The target was MraZ, a transcriptional regulator from Pseudomonadota. Its site was largely helical, with hydrophobic side chains among acidic and basic ones, plus neighboring loops and strands. All structures and binding outcomes here were computed rather than measured.

Target sequence: MFRGVNTLSLDSKGRMAIPTRYRDQLARSCNGQMVLTVNALDSDHCLLLYPQPEWEEIERKIMKLSSFNKQTRKLQRMLVGHATECEMDGNGRILLPPPLREFSGLNKEVVLIGQGNKFEIWDDGMWNTRRGEWLKDEGTGDDKLPPDLESLSL

Starting minibinder, 89 residues: MSEETEEGIEEFGKLFIVEMRKNPLDPRALRQFVRLYKDPEFREIMAENIPQLLAVAKEALRDNPRYAGFILKFLFVSWKRALEERRAQ

Predicted complex (target, then binder):
């Protein structure tokens, strides 16, 4: 389980050093083998980084869904079609390919966020802007749950 | 709409709310879902596939809860985009 927010810098080749606190778990669970893809599920332009076994499970589940309608196939193509295998090198770095950096608008400063079974990679400026928007977002806390869903209230 | 279909939509909604609340960093998907859940046209779109898709979501939850949130969000976004496409025509 990955947790934490990390501000990092890309090197001149677009490599990112994985924080040392994650490296033992990544070595054990996936031998440093990971998959990088685009976040197609939100309007946010970030990258998703999974240990390869976790990605294979998600990909398998998504493939069961892709035949249901046109929009599910489009989403599956975005997530799977941009998926790029990457391996952590001897110095604990992974390469972020230029097309994926362009998709997410990554500059030199990036934010790596551990989120359970995966990471998200954001441009630092975009991350700070998006957090500000989430803190100011209105109209969501005012909507009551529909009556038939009220049993989920804590 | 049949009683079985209505029950499936309600069950999906309960699962979706539980799973989206586990990600406090971005509340927007939950907020959008609650609004669209009330929309009759959105519910018609859900109804087209809800028995099969709910079964896949429930399987994901039983296999590993970590994947259920991803699958539920994937389904929601698929339906939302189908609604947007329908309304743009």
């Amino acid at each position: 389980m990955f947790r934490g927010v990390n501000t990092l810098s890309l090197d001149s080749k677009g490599r990112m050093a994985i924080p040392t606190r994650y490296r033992d778990q990544l070595a054990r669970s996936c031998n440093g083998q990971m998959v990088l893809t685009v976040n197609a599920l939100d309007s946010d332009h970030c990258l998703l980084l999974y240990p390869q076994p976790e990605w294979e499970e998600i990909e398998r589940k998504i493939m069961k869904l892709s035949s249901f309608n046109k929009q599910t196939r489009k989403l599956q193509r975005m997530l799977v079609g941009h998926a790029t295998e990457c391996e952590m090198d001897g110095n604990g770095r992974i390469l972020l390919p230029p097309p994926l950096r362009e998709f997410s608008g990554l500059n030199k400063e990036v934010v790596l966020i551990g989120q359970g079974n995966k990471f998200e990679i954001w441009d630092d400026g975009m991350w700070n802007t998006r957090r500000g928007e989430w803190l100011k977002d209105e109209g969501t806390g005012d909507d009551k749950l529909p009556p038939d869903l009220e049993s989920l209230s804590l | 709409m049949s009683e079985e279909t209505e029950e499936g939509i309600e069950e999906f909604g309960k699962l979706f709310i539980v799973e989206m609340r586990k990600n406090p960093l971005d509340p927007r998907a939950l907020r959008q879902f609650v609004r669209l859940y009330k929309d009759p046209e959105f519910r018609e779109i859900m109804a087209e596939n809800i028995p099969q898709l709910l079964a896949v979501a429930k399987e994901a939850l039983r296999d590993n809860p970590r994947y259920a949130g991803f699958i539920l969000k994937f389904l929601f976004v698929s339906w939302k985009r189908a609604l947007e496409e329908r309304r743009a025509q």

Each mutant was compared with the baseline, the best design up to that point.

## Mutant 1: R81L

R81L vs. the baseline: far weaker predicted binding. In binder helix 4, R81 had hydrogen-bonded to the backbone of target A40 and rested against target Q71 and L75. With leucine, the complex could not be placed reliably. Losing the charged, hydrogen-bonding tip was a plausible cause.

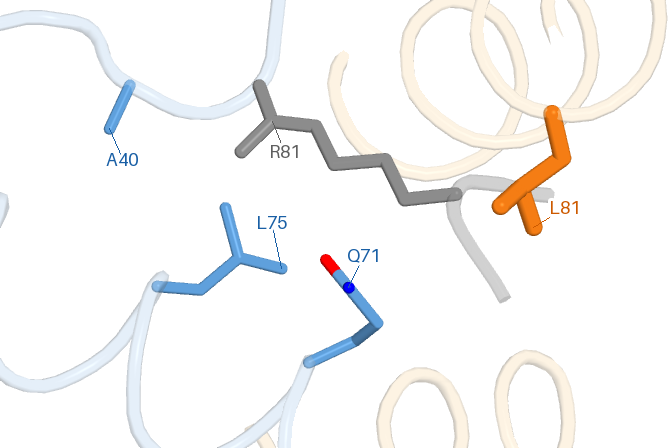
R81L overlaid on the baseline pose, with the old side chain gray, the new one orange, and target A40, Q71 and L75 blue. Throughout, dashed lines are the polar contacts of just the one model drawn; the text goes by what most predictions agree on, which may be fewer bonds.

## Mutant 2: G13A

The sequence containing G13A was predicted to bind far more loosely. G13, in binder helix 1, had only grazed target L149, and the mutant gave no dependable complex. There may have been no room for even a methyl group, though the contacts did not establish that.

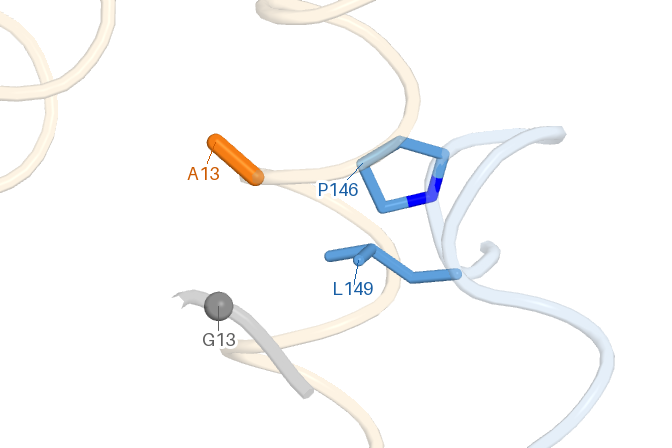
G13A overlaid on the baseline pose, near target P146 and L149.

## Mutant 3: E10A

For E10A, predicted affinity was higher than the baseline's. E10 in binder helix 1 had held its negative charge near target D148, whereas alanine just brushed target D148 and L149. Relief of repulsion was the likely benefit, although contacts also shifted elsewhere. E10A was carried forward.

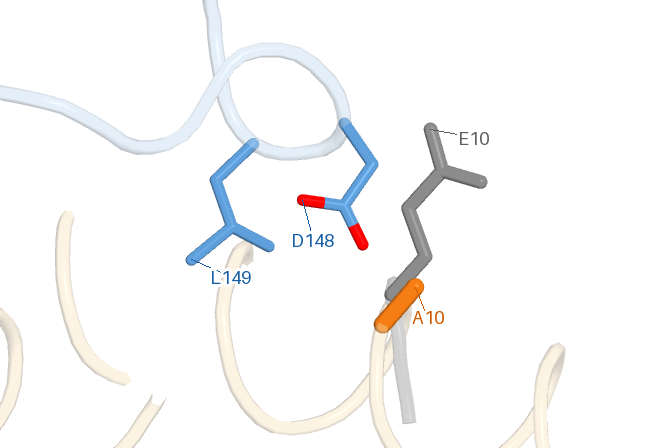
E10A beside target D148 and L149.

## Mutant 4: F74K

I'd call F74K a heavy loser for predicted binding. From binder helix 4, F74 had nestled among target L41, I62, L65, T72, L75, Q76 and L79. Lysine left no trustworthy binding mode, probably because burying a charge in this mostly hydrophobic pocket was costly.

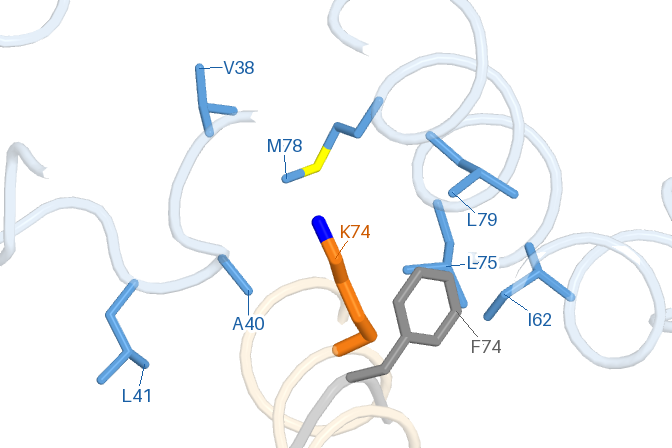
F74K with target residues including L41, I62, L75 and L79.

## Mutant 5: D26L

Per the prediction, D26L appeared neutral. In a binder loop, D26 had lain against target W134 and near the like charge of target D42. Leucine kept the tryptophan contact and removed the charge, suggesting that this repulsion cost little. The swap was not kept.

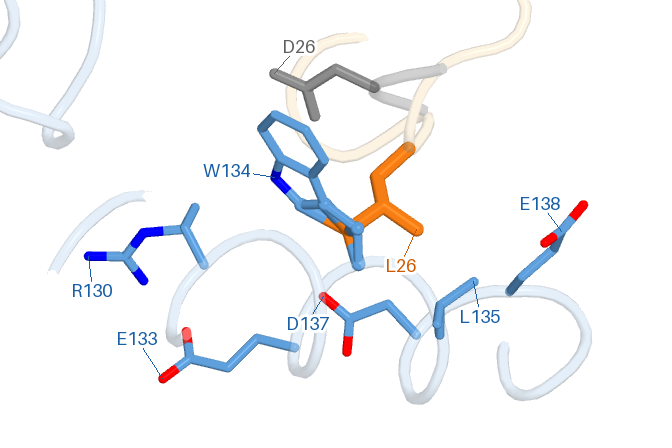
D26L with target residues including R130, W134 and D137.

## Mutant 6: L25F

L25F vs. the baseline: much weaker in the model. Binder loop residue L25 had made only glancing contact with target R131 and W134, yet phenylalanine left the docking uncertain. The contacts did not explain this, although a rigid ring might have crowded the loop.

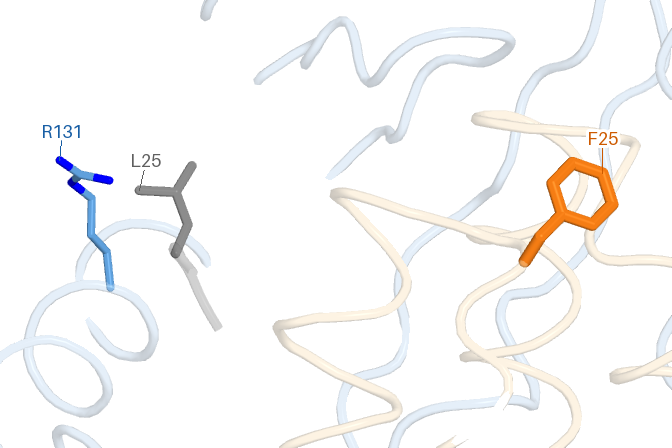
L25F overlaid on the baseline pose, near target R131.

## Mutant 7: Y67T

The sequence containing Y67T bound more tightly in the model. Y67, in binder helix 4, had hydrogen-bonded to target E54 and leaned on target E57, I58 and K61. Threonine kept only I58, but binder N64 gained a hydrogen bond to target E54, and binder D63 a salt bridge to target K61. The smaller side chain may have let these neighbors approach. The baseline became E10A/Y67T.

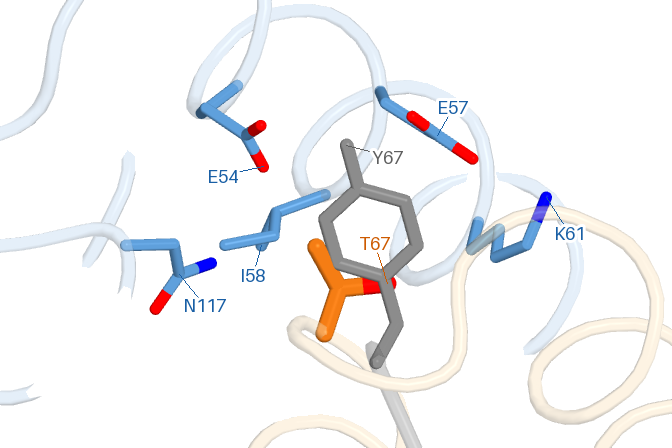
Y67T with target E54, E57, I58, K61 and N117.

## Mutant 8: S78R

For S78R, computed affinity was lower. S78 in binder helix 4 had sat against target T72. Arginine hydrogen-bonded to target N69 and T72, but binder F74 lost target Q76 and binder A82 lost target Q71. Its bulk seemed to cost more in packing than the new bonds repaid.

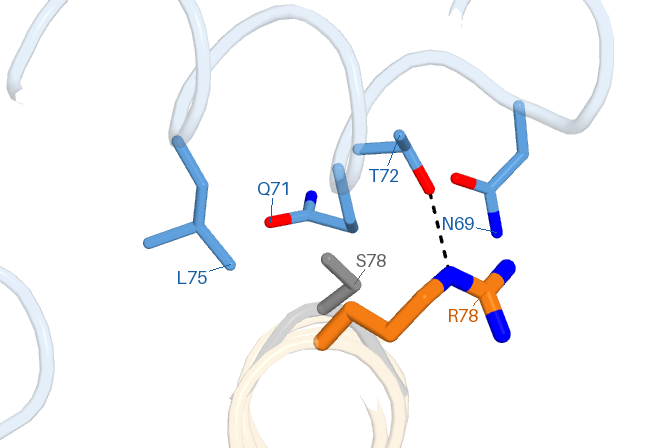
S78R with target N69, Q71, T72 and L75.

## Mutant 9: L25G

I'd call L25G a severe loss for modelled binding. In this baseline, binder L25 had skimmed target I113, Q115, W127 and W134, and glycine gave no reliable placement. Since enlarging and removing the side chain both did badly, leucine may have helped shape the loop.

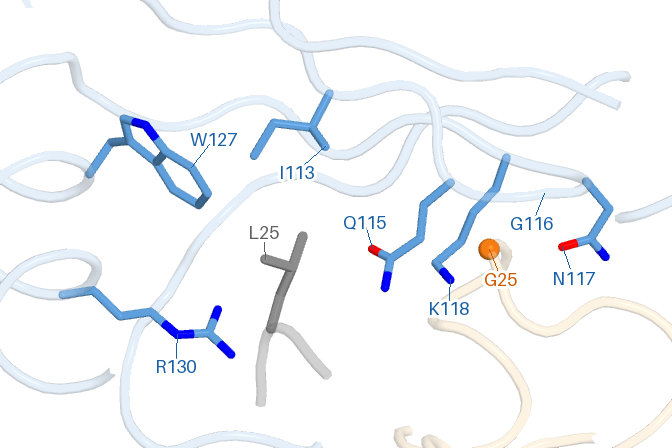
L25G overlaid on the baseline pose, near target residues including I113, Q115 and W127.

## Mutant 10: F74I

Per the calculation, F74I appeared to leave binding about the same. Isoleucine retained target L41, I62 and L79 and lost the ring's other contacts, while binder helix 3 picked up packing. Set beside F74K, this suggested that the pocket needed hydrophobicity more than aromaticity. The baseline kept F74.

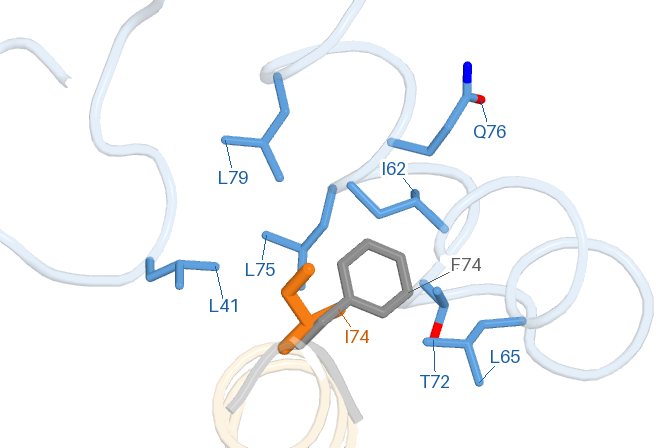
F74I with target residues including L41, I62, L65 and L79.

## Mutant 11: R81G

R81G vs. the baseline: far weaker computed binding. Binder R81 now rested only against target Q71, yet glycine yielded no convincing complex. That contact hardly explained so large a drop. As with leucine, the charge was gone, and glycine may also have loosened the helix.

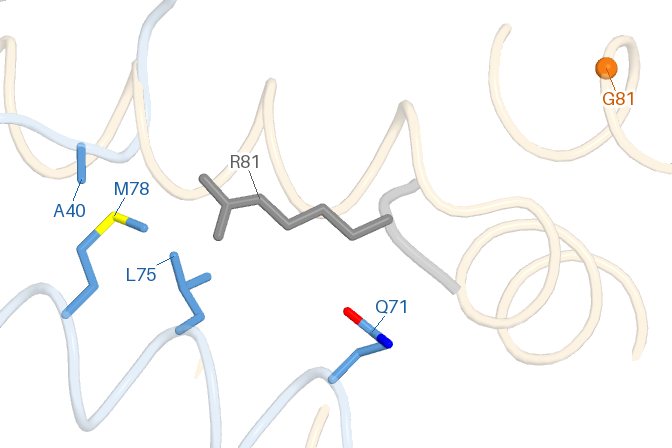
R81G overlaid on the baseline pose, near target A40, Q71, L75 and M78.

## Mutant 12: A82L

The sequence containing A82L was predicted to bind about as tightly as the baseline. A82 in binder helix 4 had touched target Q71, and leucine reached target N69 as well. These polar partners probably offered little reward for extra hydrophobic surface. Alanine stayed.

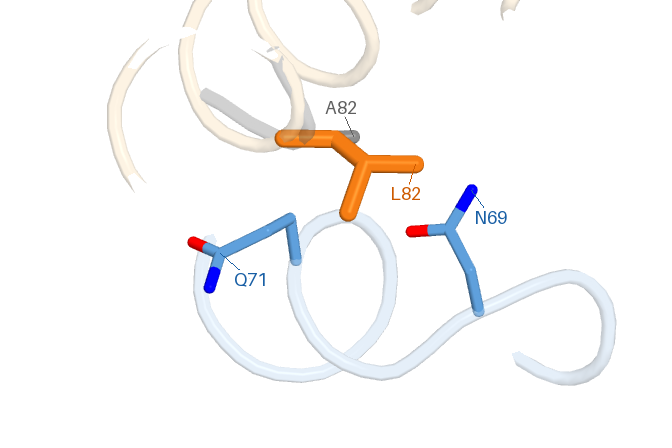
A82L beside target N69 and Q71.

## Mutant 13: R28F

For R28F, expected affinity was far lower. R28 in binder helix 2 had formed a salt bridge with target D44, despite lying near target R130. Phenylalanine left the binding mode unresolved. I inferred that pairing with the acidic loop outweighed the nearby repulsion.

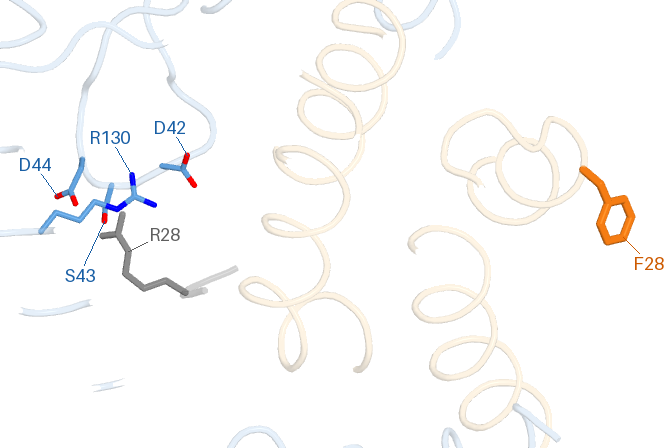
R28F overlaid on the baseline pose, near target D42, S43, D44 and R130.

## Mutant 14: Q52M

I'd call Q52M a loser for predicted binding. Q52 in binder helix 3 had lain against target F68, whereas methionine found no lasting partner. The salt bridge from binder E59 to target K64 also went. Greater hydrophobicity apparently did not secure packing on that ring.

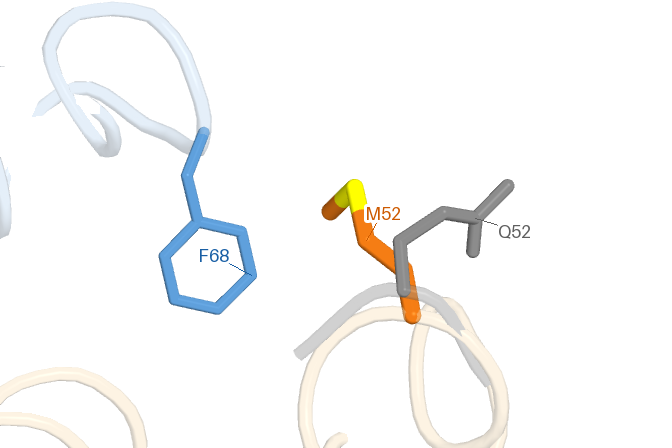
Q52M with target F68.

## Mutant 15: F70H

Per the model, F70H appeared to compromise binding badly. F70 in binder helix 4 had fitted against target L41, W55, I58 and L79. Histidine held only I58, and binder L75 lost target L65. The smaller, more polar ring was probably a poor match for this hydrophobic patch.

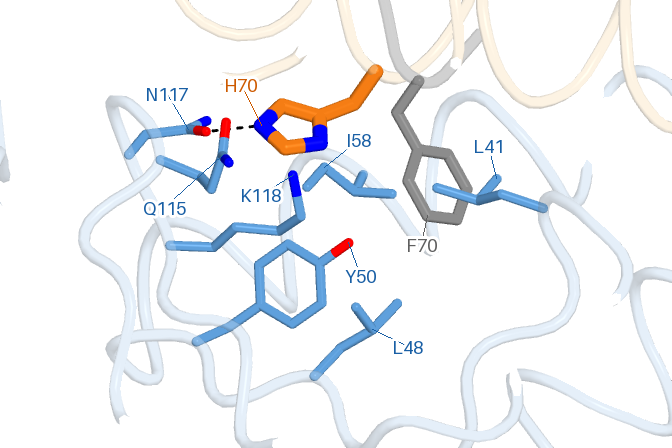
F70H with target residues including L41, L48, Y50 and I58.

## Mutant 16: N49I

N49I vs. the baseline: weaker predicted binding. N49 in binder helix 3 had met target F68, but isoleucine merely brushed target N69, and binder E59 again lost its bridge to target K64. As with Q52M, a hydrophobic replacement may have disturbed how this helix sat.

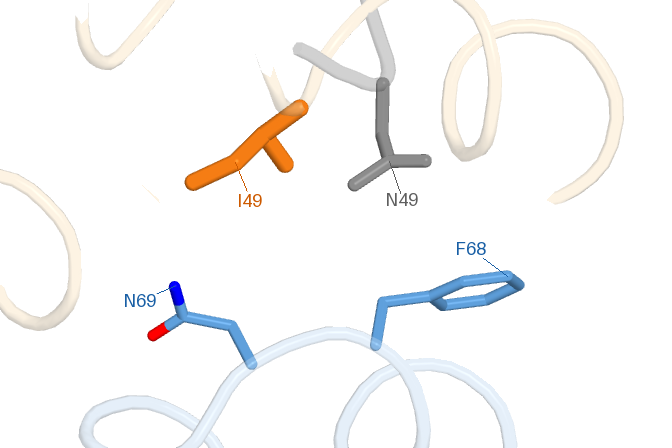
N49I with target F68 and N69.

## Mutant 17: R81K

The sequence containing R81K bound with roughly unchanged tightness in the model. Lysine lay against target Q71 as arginine had. Given the leucine and glycine results, a long, positively charged side chain seemed to be what mattered. The baseline kept R81.

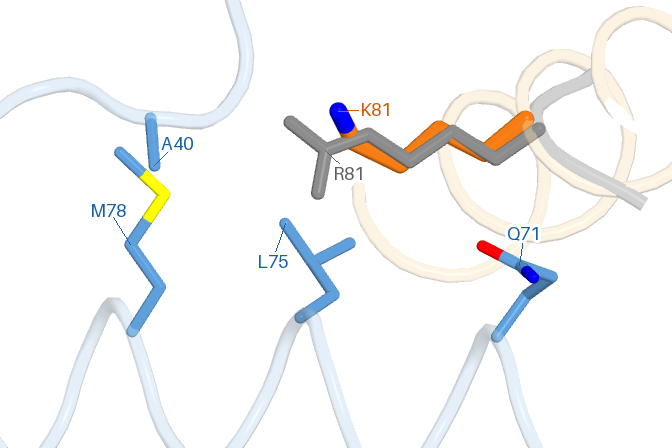
R81K with target A40, Q71, L75 and M78.

## Mutant 18: A60W

For A60W, modelled affinity was far lower. A60 in binder helix 3 had tucked against target K61, and tryptophan produced no credible docking. Its large ring system probably could not fit where the helices met.

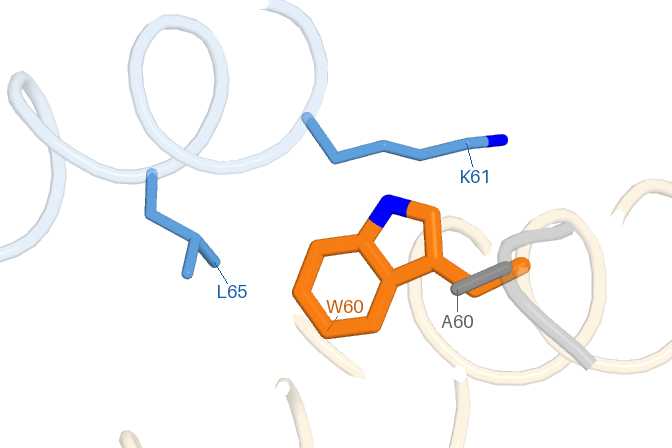
A60W with target K61 and L65.

## What the predictions favored

The best design was E10A/Y67T, with far better predicted binding than the start and a confidently modelled interface.

Final sequence: MSEETEEGIAEFGKLFIVEMRKNPLDPRALRQFVRLYKDPEFREIMAENIPQLLAVAKEALRDNPRTAGFILKFLFVSWKRALEERRAQ

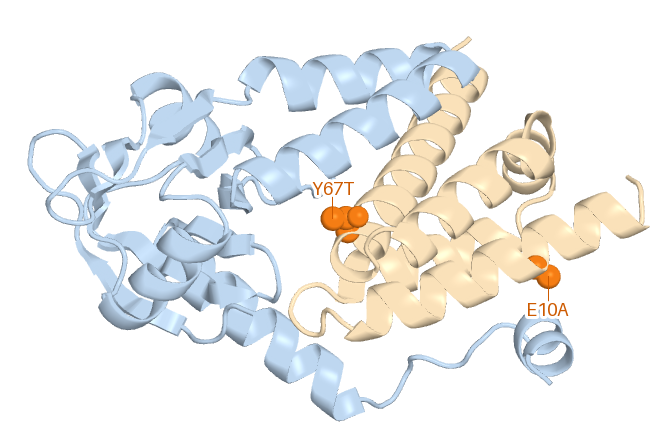
The final complex, with the target pale blue, the binder pale orange, and the E10A/Y67T side chains as orange spheres.

The predictions favored a hydrophobic face on binder helix 4, with F70 and F74 against the patch around target L41, I58, I62 and L79. Isoleucine could stand in at 74, but lysine there, or histidine at 70, was very costly. They also favored arginine at binder position 28, opposite target D44, and arginine or lysine at binder position 81.

Smaller side chains did better at binder positions 10 and 67: alanine in place of an acid near target D148, and threonine against target I58. Elsewhere on the binder, the predictions favored keeping L25 in the loop and the amides N49 and Q52 beside target F68. Leucine at binder position 26 or 82 brought no clear gain, and the added bulk tried at G13, A60 and S78 was best avoided.